# Fitting a helical minibinder to endonuclease V

A phenylalanine on a helix of endonuclease V from Mycobacteriales offered a broad, nonpolar ring for a binder to gather around. A 70-residue minibinder covering this site was mutated in successive trials, each made on the best design so far. All structures and binding outcomes here were predicted by computation, and none was measured in an experiment.

Target sequence: MDSAYDESGAVVAAVVVLDLDTMATVDTAVARGTTRFPYVPGLLAFRELPTTLAALERLETTPDLLVCDGQGIAHPRRFGLACHLGVLTGLPSIGVAKTVWGRCDEPDAARGSVSDITVDGEVVGRALRTQPGIKPVYVSVGHRISLDTACAQVLALAPKYRQPETTRRADHLCRTLLRDSVSRG

Starting binder sequence: LNFHFSGDLSEEQAKEILRRLDEYIAKLKAGMRKNDEAIAAGIFTREVRKEFAKENIAVYREFLAFLQSQ

Co-folded model of the target and the binder:
């Protein structure tokens, strides 16, 4: 899943459901909303959370696992976007972030290589090399999944590109919908 | 400010919003412990999962209504 914003505060959220065995898209849903909250540190997730939940409610299928573009427990409050979504839906969830929050060494260049992300001696996630020699993604648990399983699932979802296919397909849908909305105005 | 909503946000309002955010997160974490107890007891069915999600949605909606009243 993913979301996008424009300068007016319009939000588009897209959810793409894949069958992990086939990598086929089996369902999609989108929702539009508005976020007009001021920037307050800690409220960032609430800019997209209502619209993302609305998109999830529009699915015809029930996914087994949420793969979220954002942090899970690798977060200052140990409660990032993936945690909110997992708890509010009751579904297992994974946060896959583009940048690290915490301390980690660079993982080895080979696909599947990992390094622990630590904060105050606690492991909060892993840097995961999804593609050889390409910048890793940063995986943390959202809800009801082990970190080992989360990394295995993300790796399986990223056979060709840095980002998992769930994120890539949702991002494409979000950007297309947001661009169309701007061009109409 | 670059944002549009009713009224300016004072330092006191921002502190209260963050306090309420922390309460909201604490309530969700308490719900997670109840989920863990249900799993350990072997009663975490699809129906039980849906009921916990409903309770958590109610907590979320209360906090969202608070934000909208600011």
């Amino acid at each position: 899943m993913d979301s996008a914003y424009d300068e007016s505060g319009a939000v588009v959220a897209a959810v793409v459901v894949l069958d992990l065995d086939t990598m086929a898209t089996v369902d999609t849903a989108v929702a539009r909303g508005t976020t007009r909250f001021p920037y307050v540190p800690g409220l960032l997730a609430f800019r997209e959370l209502p619209t993302t939940l609305a998109a999830l409610e529009r699915l015809e299928t029930t996914p087994d696992l949420l793969v979220c573009d954002g942090q899970g427990i690798a977060h200052p409050r140990r409660f990032g976007l993936a945690c909110h979504l997992g708890v509010l839906t009751g579904l297992p969830s994974i946060g896959v972030a583009k940048t690290v929050w915490g301390r980690c060494d660079e993982p080895d260049a080979a696909r599947g290589s990992v390094s622990d992300i630590t904060v105050d001696g606690e492991v909060v996630g892993r840097a995961l090399r999804t593609q050889p020699g390409i910048k890793p993604v940063y995986v943390s648990v959202g809800h009801r999944i082990s970190l080992d399983t989360a990394c295995a699932q993300v790796l399986a979802l990223a056979p060709k590109y840095r980002q998992p296919e769930t994120t890539r397909r949702a991002d494409h849908l979000c950007r297309t919908l947001l661009r169309d909305s701007v061009s109409r105005g | 400010l670059n944002f549009h909503f009713s009224g300016d946000l004072s330092e006191e309002q921002a502190k209260e919003i963050l306090r309420r955010l922390d309460e909201y997160i604490a309530k969700l974490k308490a719900g997670m412990r109840k989920n863990d107890e249900a799993i350990a007891a072997g009663i975490f069915t699809r129906e039980v999962r849906k009921e916990f999600a409903k309770e958590n949605i109610a907590v979320y909606r209360e906090f969202l209504a608070f934000l909208q009243s600011q």

That phenylalanine, target F46, lay against binder L21 and Y24 of helix 1 and Y60, F63 and L67 of helix 2. Helix 1 also covered target F79, V87 and L88, and its D22 formed a salt bridge with target R77.

## Trial 1: Position 24

Mutating Y to F at position 24 was predicted to weaken binding. The ring still met target F46 and H84, but without its hydroxyl it could not hydrogen-bond to H84. The binder also shifted, suggesting that this bond had helped to align helix 1. Y24 was retained.

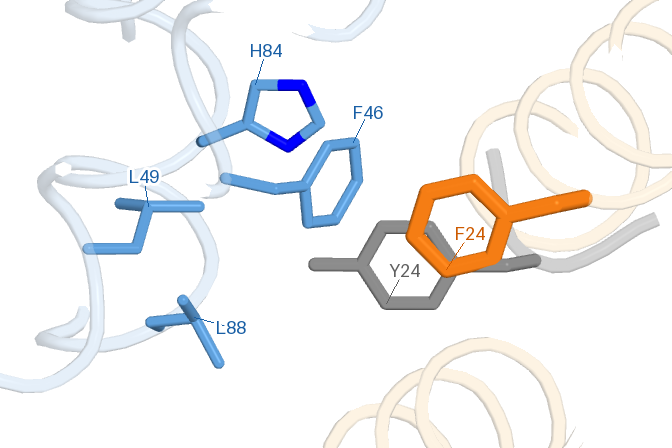
Y to F at position 24, with the old side chain gray, the new one orange, and target F46, L49, H84 and L88 blue. Dashes in these pictures mark polar contacts in a single prediction; a bond that most other predictions lack is treated as absent in the text.

## Trial 2: Position 9

With L to F at position 9, computed binding stayed about level. The larger loop residue kept target P38 and reached V40, while binder F5 lost its contact with P38. The gain and loss may have cancelled, and the mutation was not kept.

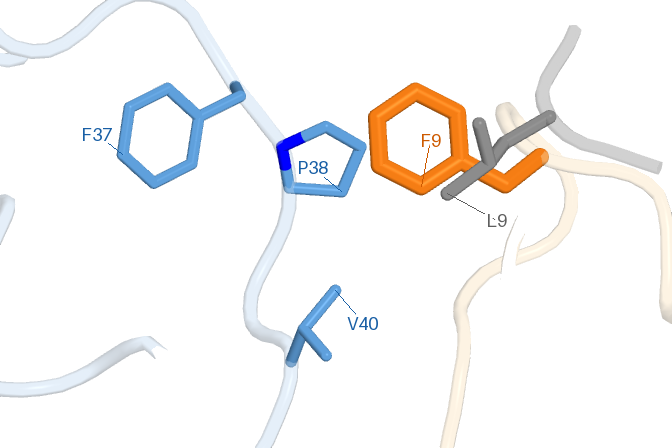
L to F at position 9, beside target F37, P38 and V40.

## Trial 3: Position 3

The mutation F to I at position 3 was predicted to be tolerated, without benefit. Phenylalanine had only grazed target F37, whereas isoleucine lay against F37 and P50, its backbone hydrogen-bonded to those of T34 and R36. These extra loop contacts brought no evident reward, and F3 stayed.

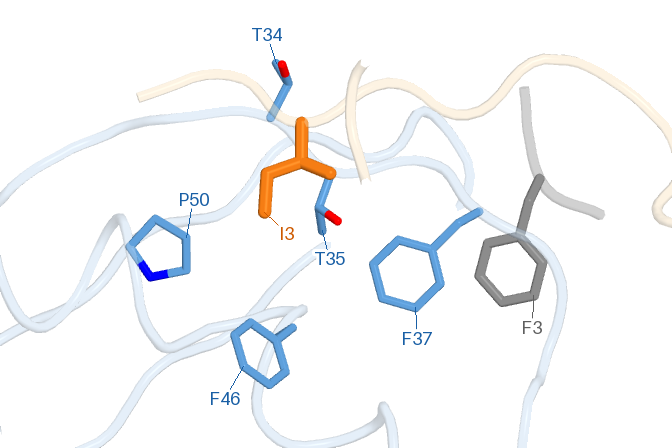
F to I at position 3 near target T34, F37 and P50, with the old binder overlaid on the new pose.

## Trial 4: Position 28

Changing L to Y at position 28 gave a design inferior by the score. Leucine had fitted against target F79, V87 and L88. Tyrosine gave up L88 and hydrogen-bonded to H143, while binder Y24 lost its bond to target H84. The bulkier ring probably disturbed the seating of helix 1, and it was discarded.

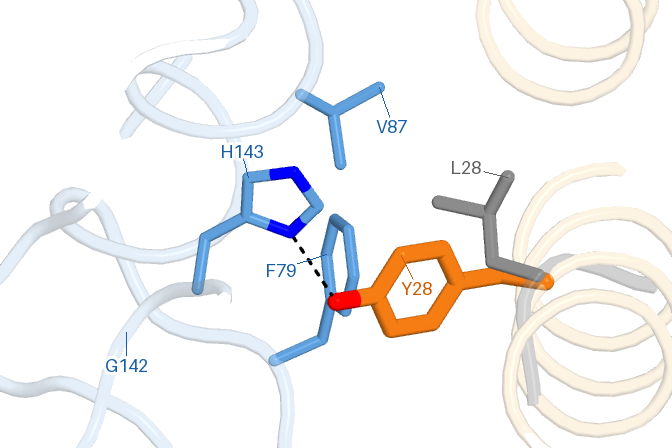
L to Y at position 28 near target F79, V87 and H143, with the old binder overlaid on the new pose.

## Trial 5: Position 44

Predicted binding changed little after F to Y at position 44. This loop residue ceased to rest steadily on target R144, while binder N2 gained a hydrogen bond to the backbone of target T34. The starting sequence remained the best design so far.

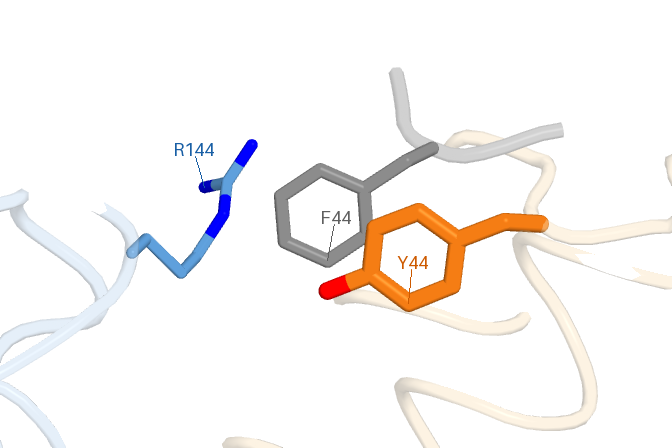
F to Y at position 44, beside target R144.

## Trial 6: Positions 29, 39 and 60

A design combining K to E at position 29, I to L at position 39 and Y to T at position 60 was predicted to bind far more tightly. Residue 29 still touched target F79, residue 39 still skimmed R144, and T60 kept only L88 of the tyrosine's partners. The binder shifted, however, bringing its M32 against target F79, C83 and H143.

The new seating may have helped, and glutamate may have suited a site bearing arginines, but this trial could not apportion credit. All three mutations were carried forward.

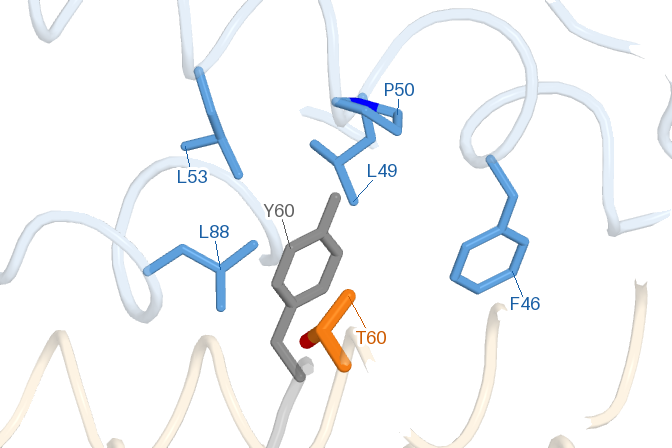
Y to T at position 60, among target F46, L49, P50, L53 and L88.

## Trial 7: Position 53

Computed binding went down sharply with A to G at position 53. Alanine had rested on target T89, and the variant could not be placed reliably on the target. Glycine removes a methyl group and loosens helices, either of which could have unsettled helix 2. A53 was retained.

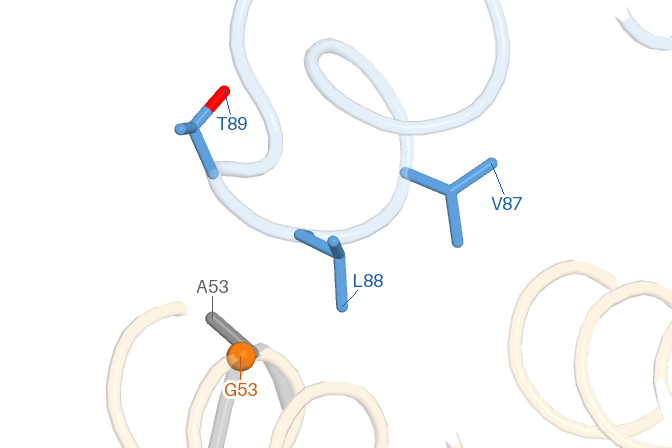
A to G at position 53, near target V87, L88 and T89.

## Trial 8: Position 28

On the current background, L to Y at position 28 was predicted to be severely damaging. Leucine had contacted target F79 and V87, but the tyrosine variant gave no dependable arrangement to inspect. Together with trial 4, this suggested that a large polar ring fitted poorly here, and L28 stayed.

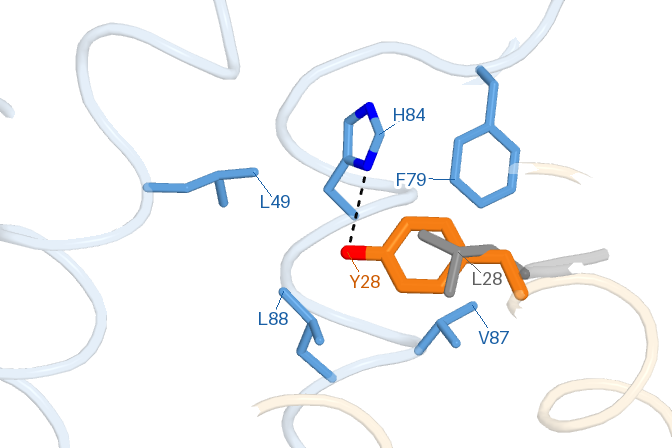
L to Y at position 28, near target F79, H84, V87 and L88.

## Trial 9: Position 44

The variant with F to R at position 44 was predicted to bind far more weakly and was dropped. Phenylalanine had leaned on target R144. Repulsion between two arginines would explain why this mutation fared worse than the earlier uncharged tyrosine, although the modelled complex was too uncertain to confirm it.

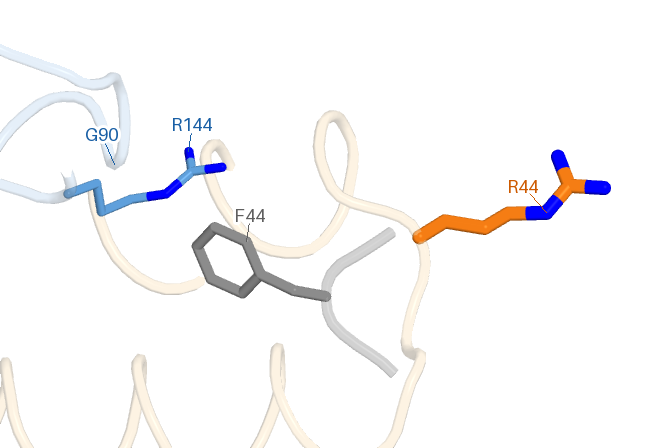
F to R at position 44 near target G90 and R144, with the variant overlaid on the earlier design's pose.

## Trial 10: Position 60

Mutating T to Y at position 60 was predicted to strengthen binding. Threonine had reached only target L88, whereas the restored ring also spanned F46, L49 and L53, probably filling this nonpolar patch more completely. This became the best design so far. By implication, the gain in trial 6 had come from E29, L39 or both.

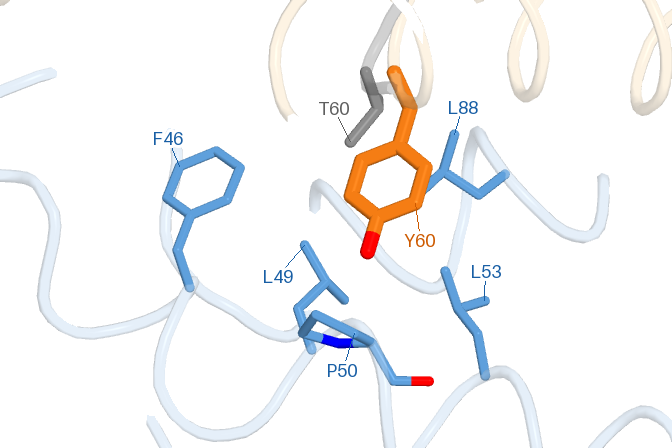
T to Y at position 60, among target F46, L49, P50, L53 and L88.

## Trial 11: Position 36

The mutation D to T at position 36 was about neutral by the score. Both side chains merely brushed target H143 and R144, so there was apparently little to gain or lose at this edge of the interface. D36 remained.

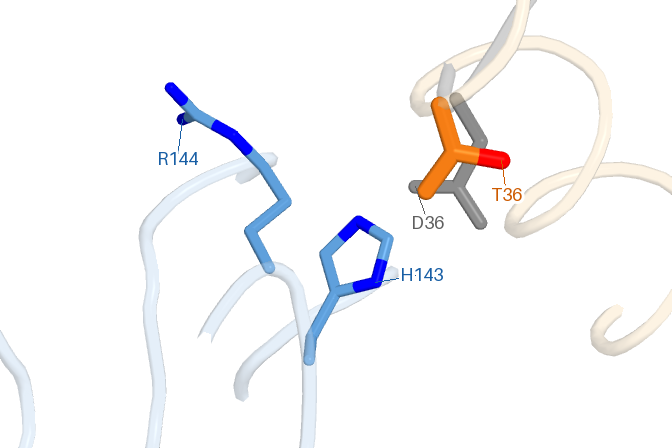
D to T at position 36, beside target H143 and R144.

## Trial 12: Positions 4, 49 and 53

Together, H to D at position 4, R to N at position 49 and A to H at position 53 were predicted to weaken binding greatly. Residue 4 stayed peripheral. The shorter N49 lost arginine's hydrogen bond to the target T89 backbone and its contact with L91. H53 gained a bond to the L88 backbone, but binder M32 left target F79 and C83. Lost reach at 49 or crowding at 53 could have contributed, and nothing was kept.

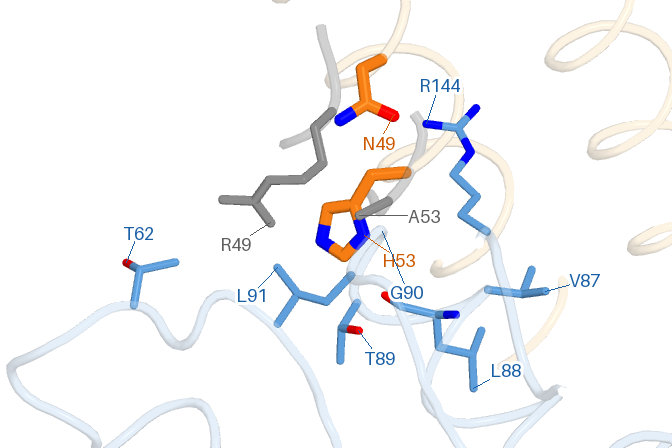
R to N at position 49 and A to H at position 53, near target L88, T89, G90 and L91.

## Trial 13: Positions 3, 25 and 57

Combining F to I at position 3, I to F at position 25 and I to V at position 57 was far inferior by the score. Residue 3 traded target P41 for F37, F25 added H84, and V57 kept L88. Meanwhile binder L28 lost target V87 and L88. The larger F25 may have propped helix 1 away, though it was never tested alone. The set was discarded.

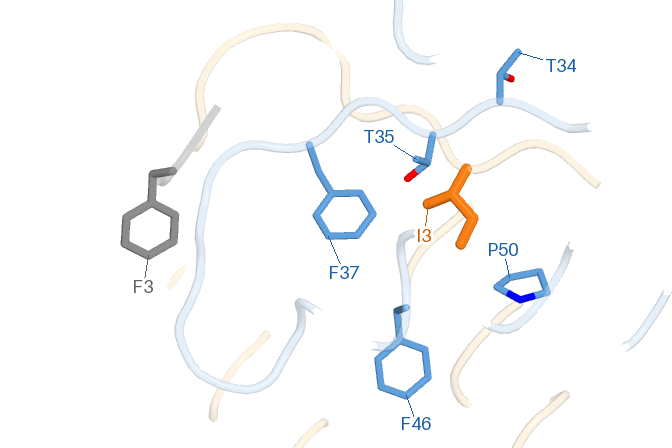
F to I at position 3 near target F37, F46 and P50, with the old binder overlaid on the new pose.

## Trial 14: Positions 29, 56 and 67

After E to L at position 29, N to M at position 56 and L to Y at position 67, computed binding fell steeply. Previously, E29 had touched target F79, N56 had hydrogen-bonded to the V87 backbone, and L67 had covered L43 and F46. Methionine's side chain could not donate that bond, but without a trustworthy pose the cause stayed open. None was adopted.

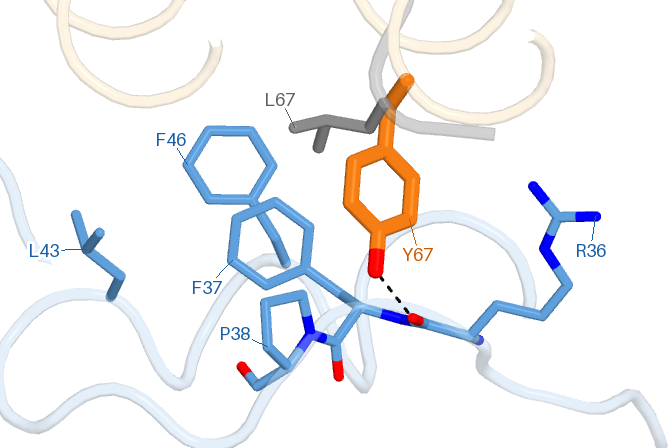
L to Y at position 67, near target F37, P38, L43 and F46.

## Trial 15: Positions 25, 36 and 56

The design with I to M at position 25, D to N at position 36 and N to L at position 56 was predicted to bind more weakly. M25 exchanged target R77 for H84, and N36 remained marginal. L56 touched target V87 without bonding to its backbone, while binder Y24 parted from target H84. The missing hydrogen bonds plausibly mattered, and the variant was set aside.

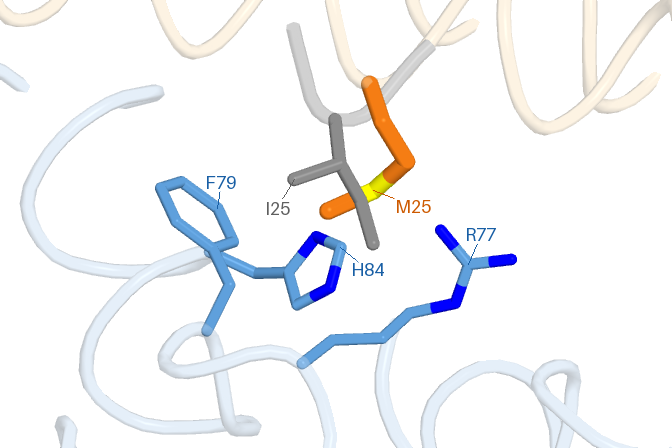
I to M at position 25, beside target R77, F79 and H84.

## Trial 16: Positions 21, 29 and 49

The mutations L to E at position 21, E to S at position 29 and R to H at position 49 were jointly predicted to be very damaging. E21 formed a salt bridge with target R77 but lost G42 and F46. S29 scarcely reached target F79, and H49 bonded to the backbone of G90 instead of T89. The salt bridge apparently could not offset the combined losses, and all three were dropped.

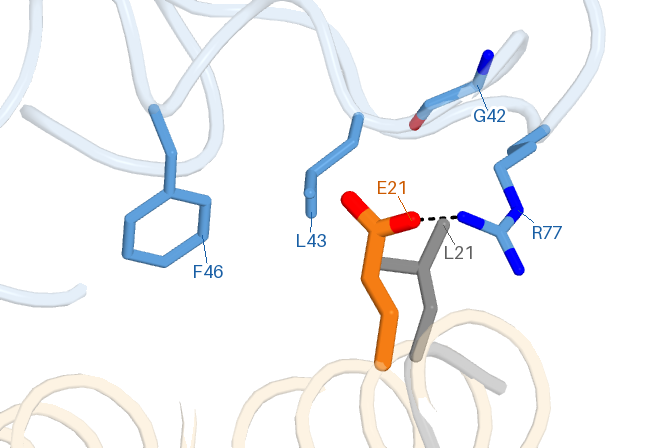
L to E at position 21, among target G42, L43, F46 and R77.

## Trial 17: Positions 21, 44 and 57

Computed binding went far down with L to Q at position 21, F to L at position 44 and I to R at position 57. Q21 and R57 hydrogen-bonded to the target backbone at G42 and L88, respectively, but Q21 lost F46 and R77, and L44 made no lasting contact. Binder R49 also lost its bond to target T89 and approached the like-charged R144. Repulsion and the burial of polar groups were both possible costs. None was kept.

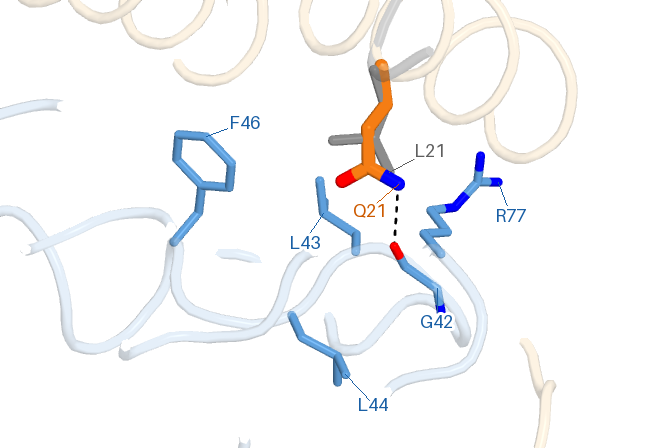
L to Q at position 21, among target G42, L43, F46 and R77.

## Trial 18: Position 36

Changing D to M at position 36 left predicted binding essentially unchanged. Methionine settled against target H143 and R144, which aspartate had only brushed. As in trial 11, this position seemed indifferent to its side chain, and D36 was retained.

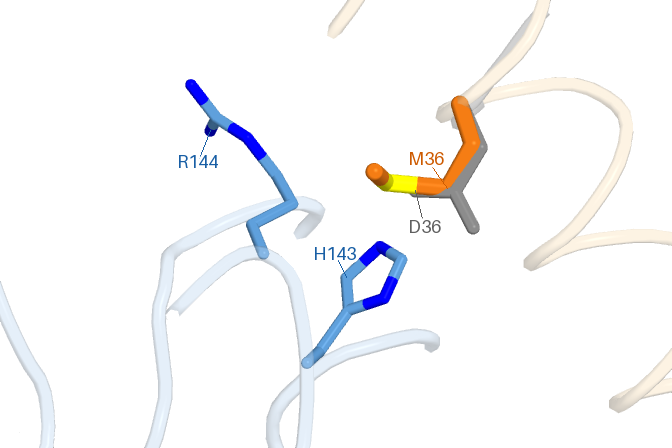
D to M at position 36, beside target H143 and R144.

## The resulting design

The best design overall came from trial 10 and was predicted to bind far more tightly than the start. It differed only by K to E at position 29 and I to L at position 39. These mutations were never tested separately, and their own contacts did not explain the gain.

Final binder sequence: LNFHFSGDLSEEQAKEILRRLDEYIAKLEAGMRKNDEALAAGIFTREVRKEFAKENIAVYREFLAFLQSQ

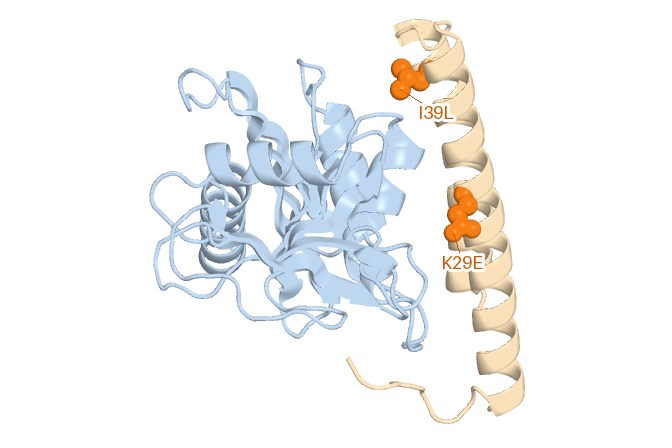
The final complex, with the target pale blue, the binder pale orange and side chains that differ from the start as orange spheres.

## What the target wanted from a binder

The predictions favored a nonpolar cluster around target F46, built from binder L21, Y24, Y60, F63 and L67, with a large ring preferred over threonine at 60. Binder I25, L28 and M32 covered the adjoining surface around target F79 and V87, in a seating favored with E29 and L39 present.

Polar contacts framed this core. Binder Y24 bonded to target H84, D22 to R77 and N35 to H143, while R49 and N56 reached the backbone at T89 and V87. Of these, only the Y24 hydroxyl was tested alone. Positions 3, 9 and 36 accepted substitutions, but extra contacts there earned nothing.

The predictions argued against tyrosine in place of leucine at 28, glycine in place of alanine at 53, and arginine in place of an uncharged ring at 44. Less certainly, because the mutations came in groups, they disfavored polar residues at 21 and 57, bulky rings at 25 and 53, and replacement of R49 or N56.